Engineer: A phenylalanine in a loop marks the site on our target, the molybdopterin synthase sulfur carrier subunit from a Schekmanbacteria bacterium.

The target sequence is: MTLKILYFAAIREKLGKKSEEITAREGETVGDLMKRLSEKYEIVAQMEKTLMVAVNKEYRDNSYLLKDGDEVALIPPVSGGQ

The starting minibinder, 71 residues long, is: SEREMRERNARVAEAILAAVLHRARERAARERGSRLPVRDVPLTAAEMIEVLEEAQRLHDPYLAEVRRLQQ

Co-folded model of the target and the binder:
């Protein structure tokens, strides 16, 4: 199955890309995907504990089962005063 | 230097995001009747993605100009 990963802010800057299509196995969860991205990109590993994940514009936790064509947004921590 | 330029670019990106985020939180607070301080108003994933996309749209022209001047 194919996923579209969306990157923003510091992650986008570090990677030099705003999105990426990734081939994923059937049965892959958000947690599995995040582990693979953390292994591939140091910036994702560094932010792993603070990133939020949205699938098709809805926040999902690590147990969420991904489907073909899912759009996965890595949402960094954002705070106007922090 | 390249380091100093990267640091300046990051500060510009942060300022843009802060402004866009603040406006989105003000709008959300008003629409929902929230009693929270604006900076504490939570956004939905859809609202947050829209904030991040808008901030990128505002920052992209700045980055393109910086790259042009470095050529």

How do they meet?

Analyst: All the structures and binding outcomes here are computational estimates, and none has been measured. That phenylalanine is target F8, and I49, L52 and E53 of the binder's second helix gather around it. I49 also reaches target K57, A73 and I75. On the same helix, A45 rests against target K57, E58 and Y59, A46 against K57, and Q56 against R12. Binder M48, along with L21 from the first helix, meets target V78.

Engineer: The first round is R39E, in the binder's loop. What happens?

Analyst: Predicted affinity is essentially unchanged. Neither arginine nor glutamate holds a lasting contact with the target, which may be why reversing the charge matters so little. The starting design stays.

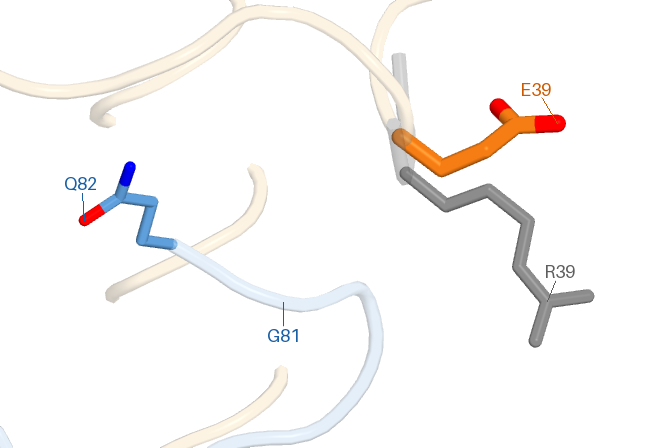
Binder R39E with target G81 and Q82, showing the old side chain in gray, the new one in orange and target residues in blue. Dashes in these pictures mark polar contacts in a single prediction; the discussion ignores those that don't recur across predictions.

Engineer: What about E53W, in the binder's second helix?

Analyst: Predicted affinity decreases. Tryptophan lies against target F8 as glutamate does, gaining no new partner, while binder I49 loses touch with target I75. The bulky ring may disturb the neighbouring packing. E53 is retained.

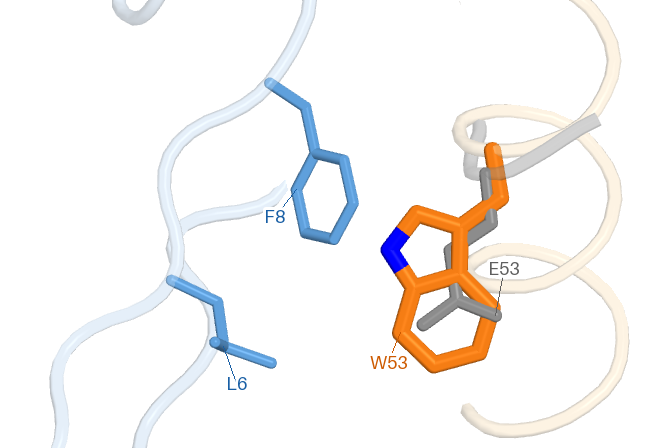
Binder E53W with target L6 and F8.

Engineer: And L52F, one position earlier?

Analyst: That increases predicted affinity. Leucine contacts only target F8, whereas phenylalanine reaches F8, A9, P76 and V78. Its broad, flat ring seems to span the nonpolar surface formed by two target loops. The L52F variant becomes the best design so far.

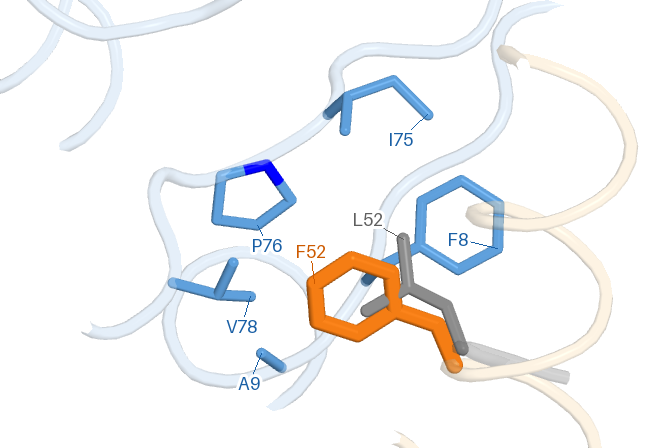
Binder L52F with target F8, A9, I75, P76 and V78.

Engineer: On that design, how do L21M and F52H fare together?

Analyst: There is a large decrease in predicted affinity. Binder M21 keeps leucine's contact with target V78. H52 still meets target F8 and P76 and hydrogen bonds to the P76 backbone, but gives up A9 and V78. Binder L17 picks up a contact with V78. A smaller, more polar ring plausibly suits this hydrophobic patch less well, though the methionine may share the blame. Neither is kept.

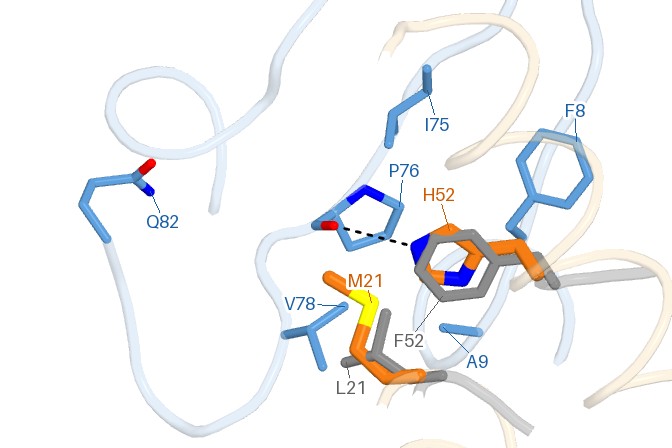
Binder F52H and L21M with target F8, A9, I75, P76 and V78.

Engineer: Next come R25L in the binder's first helix and V38Y in its loop. What is the result?

Analyst: The pair decreases predicted affinity and is set aside. Binder R25 grazes target V78, S79 and G80, at the start of the C-terminal tail, and leucine loses even that. Neither valine nor tyrosine at binder position 38 engages the target consistently. Arginine's reach may be missed, but the two effects cannot be separated.

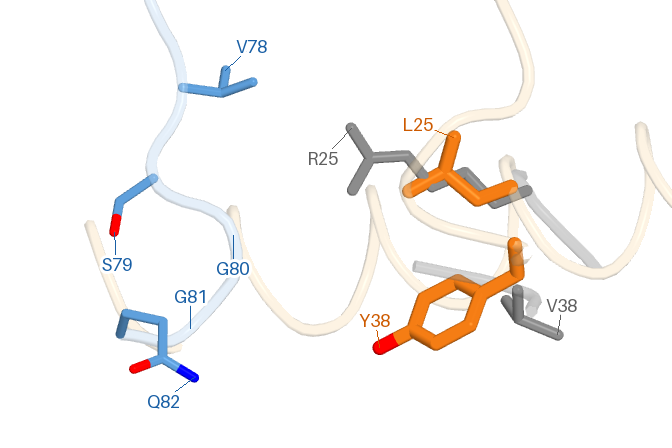
Binder R25L and V38Y with the target's tail from V78 to Q82.

Engineer: How about A46D with I49Y, both in the second helix?

Analyst: Predicted affinity decreases sharply. Binder D46 lies against target K57 as alanine does, with no salt bridge despite their opposite charges. Y49 keeps target F8, K57 and A73 and adds L6, and binder L17 gains target V78, so lost contacts do not explain the drop. Crowding, or the cost of burying polar groups, might. Both substitutions are discarded.

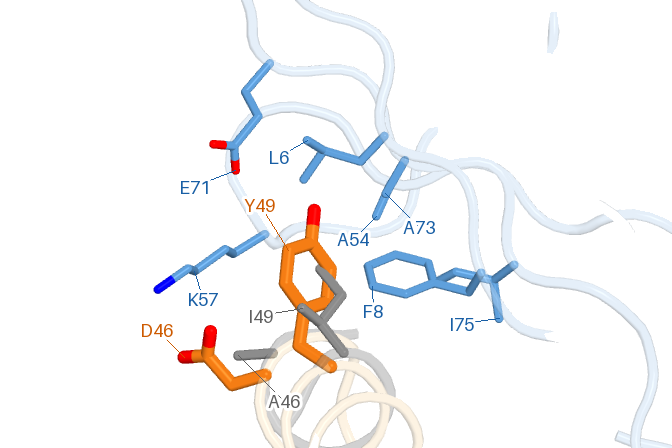
Binder I49Y and A46D with target L6, F8, A54, K57, E71, A73 and I75.

Engineer: What does A45F do on its own?

Analyst: It greatly decreases predicted affinity. Binder A45 sits against target K57, E58 and Y59, but with phenylalanine there, the binder cannot be placed reliably on the target. The likely reading is that a space suited to a methyl group cannot take a ring. Alanine stays.

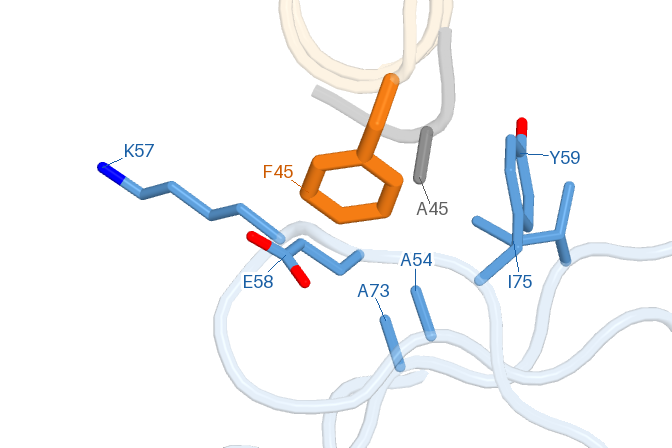
Binder A45F with target A54, K57, E58, Y59, A73 and I75.

Engineer: This round pairs R39E with Q56D, in the second helix. How does it compare?

Analyst: Predicted affinity increases. Binder Q56 simply rests on target R12. Aspartate keeps that contact and adds a salt bridge to R12 and a hydrogen bond to the backbone of target A9, both natural roles for a carboxylate. Binder R39 skims target G80, G81 and Q82 in the preceding design, while E39 makes a backbone-to-backbone hydrogen bond with G81. Binder R25 also bonds to the backbone of target S79.

Since R39E alone makes little difference in the starting design, Q56D is the likelier cause, although it is not isolated here. Both join L52F in the best design so far.

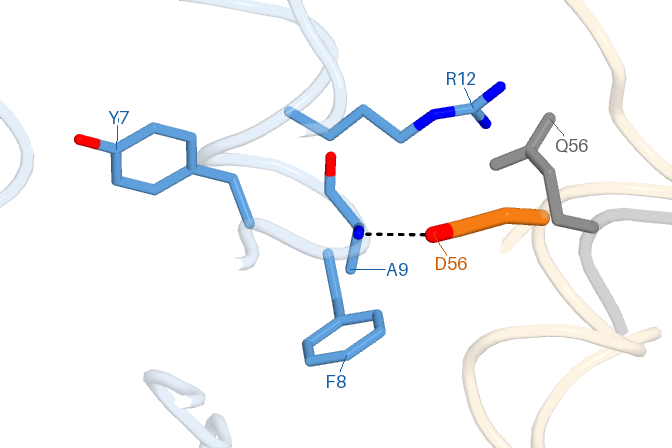
Binder Q56D with target Y7, F8, A9 and R12.

Engineer: What follows from L21F, in the first helix?

Analyst: A decrease in predicted affinity, so leucine remains. Either side chain contacts target V78, but with phenylalanine, binder R25 loses its hydrogen bonds to the backbone of target S79 and G81, and binder E39 loses its bond to G81. The larger ring may nudge the tail out of position.

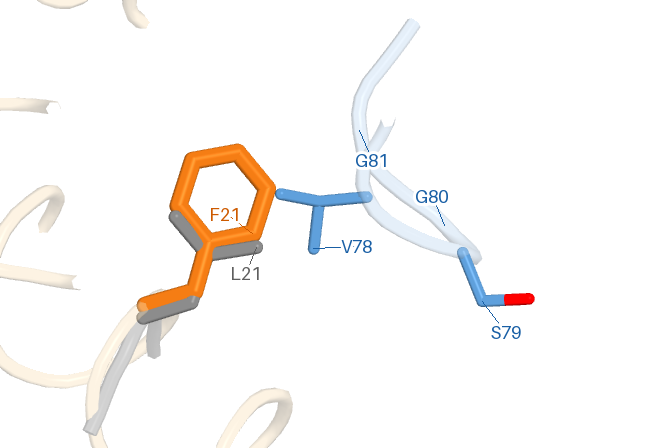
Binder L21F with target V78, S79, G80 and G81.

Engineer: And R25E combined with E39F?

Analyst: Predicted affinity decreases steeply. In the best design so far, binder R25 lies against target G80 and bonds to the backbone of S79 and G81, while binder E39 pairs its backbone with G81. The variant has no dependable bound arrangement, so its contacts are unknown. A glutamate side chain could not donate arginine's hydrogen bonds, which may contribute, but E39F could matter too. Neither carries forward.

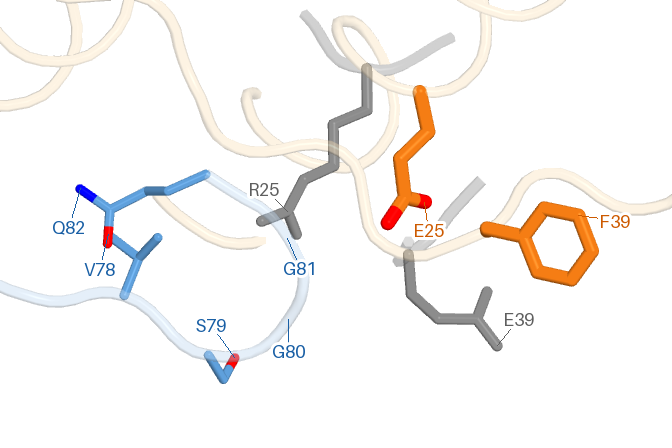
Binder R25E and E39F, laid onto the earlier design's pose, with target V78 through Q82.

Engineer: Where do D40P in the loop and I49L in the second helix leave us?

Analyst: With a large decrease in predicted affinity, and both are dropped. Binder D40 brushes target G81, and proline has no stable contact. L49 meets the same target residues as isoleucine: F8, K57, A73 and I75. Elsewhere, binder E53 gains contact with target F8, but the hydrogen bonds from binder R25 to target S79 and from binder E39 to target G81 disappear, as does the packing of binder D56 against target R12. Proline may restrict the loop, or leucine's different branching may shift the helix.

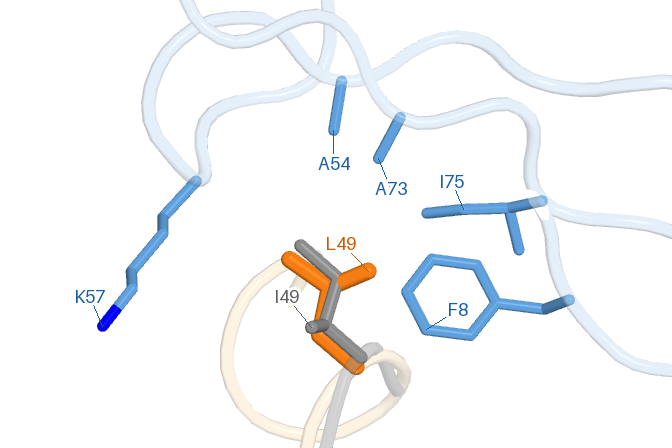
Binder I49L with target F8, A54, K57, A73 and I75.

Engineer: What about E39L with I49V?

Analyst: Together they decrease predicted affinity. Valine, a carbon shorter than isoleucine, only grazes target F8, A73 and I75 and no longer reaches K57. Binder L39 skims the tail without the backbone bond to target G81, and binder R25 loses its bond to target S79. An underfilled patch and a looser tail are both possible causes. The design keeps E39 and I49.

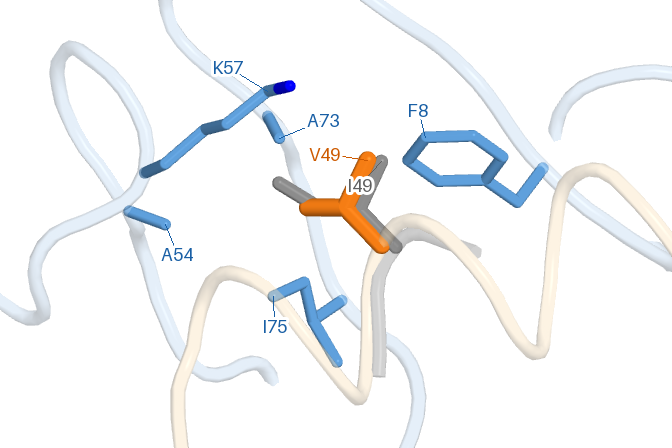
Binder I49V with target F8, A54, K57, A73 and I75.

Engineer: The next round has A13H in the first helix and E53Q in the second. What is the outcome?

Analyst: Predicted affinity increases. Binder A13 has no regular partner, whereas histidine reaches target A9. Binder E53 is only marginally in contact with target F8 by this stage, and glutamine settles against it, perhaps because a neutral amide is easier to place beside a nonpolar ring.

Target E13 also gains a hydrogen bond from binder N9, packing from binder L63 and a bond to its backbone from binder R67. Meanwhile, binder R25 and E39 lose their hydrogen bonds to the tail, so those bonds appear dispensable here. Neither substitution can take sole credit, and both enter the best design so far.

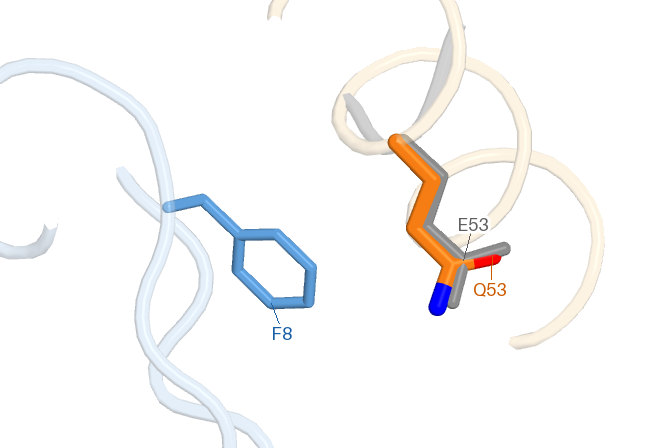
Binder E53Q with target F8.

Engineer: How does E14D, in the binder's first helix, fare?

Analyst: It decreases predicted affinity. Neither residue has a persistent target contact, so the effect looks indirect. Binder N9 and R67 lose their hydrogen bonds to target E13, although binder R25 regains one to target G81. Aspartate favors helices less than glutamate does and may alter how this one sits. E14 stays.

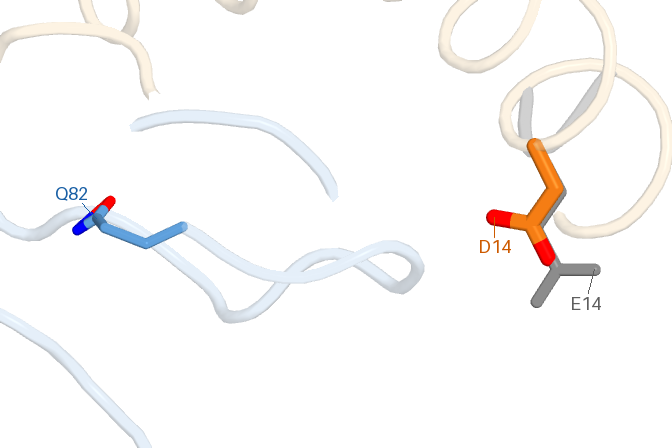
Binder E14D with target Q82.

Engineer: And D60A with L63V, further along the second helix?

Analyst: Predicted affinity decreases here too. Binder D60 forms a salt bridge with target R12, while alanine has no lasting contact. Binder L63 rests against target E13, which the shorter valine scarcely reaches, and binder R67 loses its bond to that residue's backbone. The lost charge pairing and the looser packing could each contribute. Neither substitution is adopted.

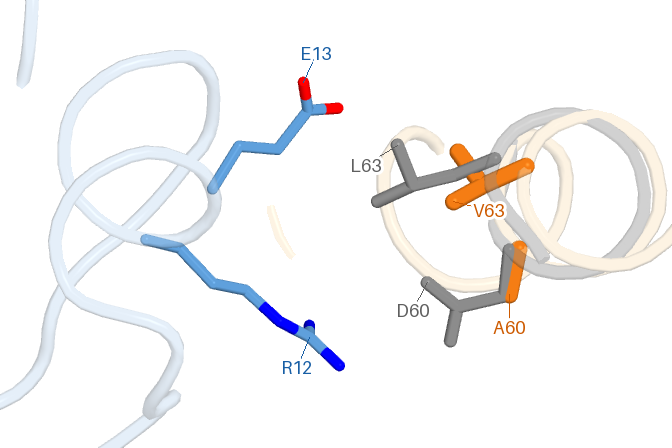
Binder L63V and D60A with target R12 and E13.

Engineer: What happens with L17F and R25E, both in the first helix?

Analyst: The predicted affinity decreases by a wide margin. Binder F17 sits against target V78, which leucine only brushes, but binder L21 loses its own contact there. E25 gives up arginine's light touch on target V78 and S79, and binder N9 and R67 lose their bonds to target E13. The ring may displace L21. Both rounds containing R25E fare badly, though neither isolates it. This pair is left out.

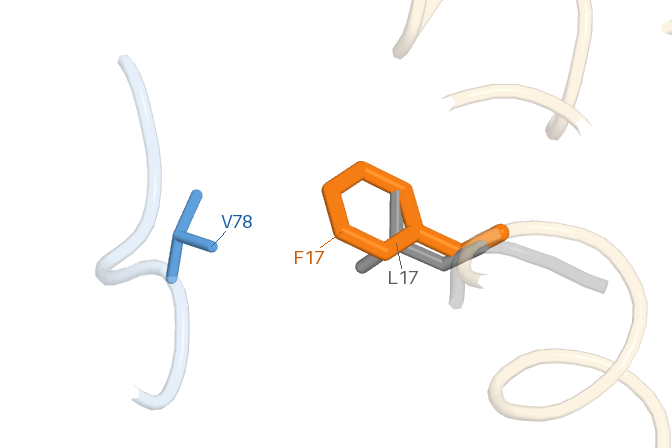
Binder L17F with target V78.

Engineer: Which design comes out best overall?

Analyst: The one carrying A13H, R39E, L52F, E53Q and Q56D. Its predicted affinity is far above the starting design's, and its interface is modelled with confidence.

Its sequence is: SEREMRERNARVHEAILAAVLHRARERAARERGSRLPVEDVPLTAAEMIEVFQEADRLHDPYLAEVRRLQQ

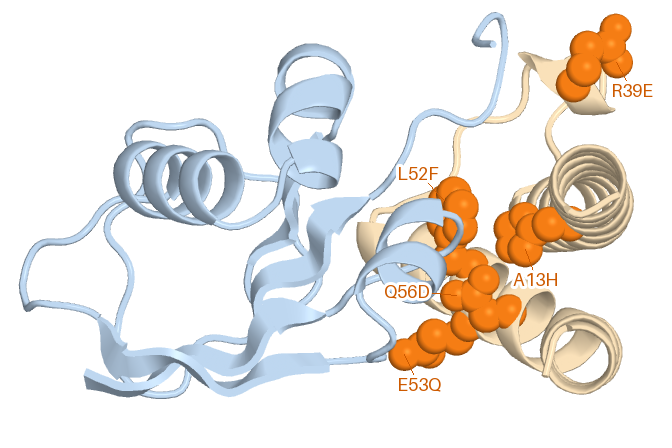
The whole final complex, with the target in pale blue, the binder in pale orange and side chains that differ from the start as orange spheres.

Engineer: So what does this target want from a binder?

Analyst: The predictions favor a closely fitted hydrophobic centre with polar contacts alongside. The clearest single gain is phenylalanine at binder position 52, spanning target F8, A9, I75, P76 and V78. Around it, they favor a small alanine at 45, and leucine at 21 joining binder M48 on target V78. Isoleucine looks preferable at 49, though its replacements all come with a second substitution. Histidine at binder 13 and glutamine at 53 are favored as a pair, against target A9 and F8.

At the polar edge, the predictions favor aspartates at binder 56 and 60. In the final model, D56 bonds to the backbone of target A9 and D60 makes the salt bridge to target R12, while binder N9, L63 and R67 engage target E13.

They argue against large aromatic rings at binder 21, 45 and 53, and against aspartate at 14. Less certainly, because the evidence comes from paired substitutions, they also disfavor histidine at 52, replacing arginine at 25, and shortening the side chains at 60 and 63.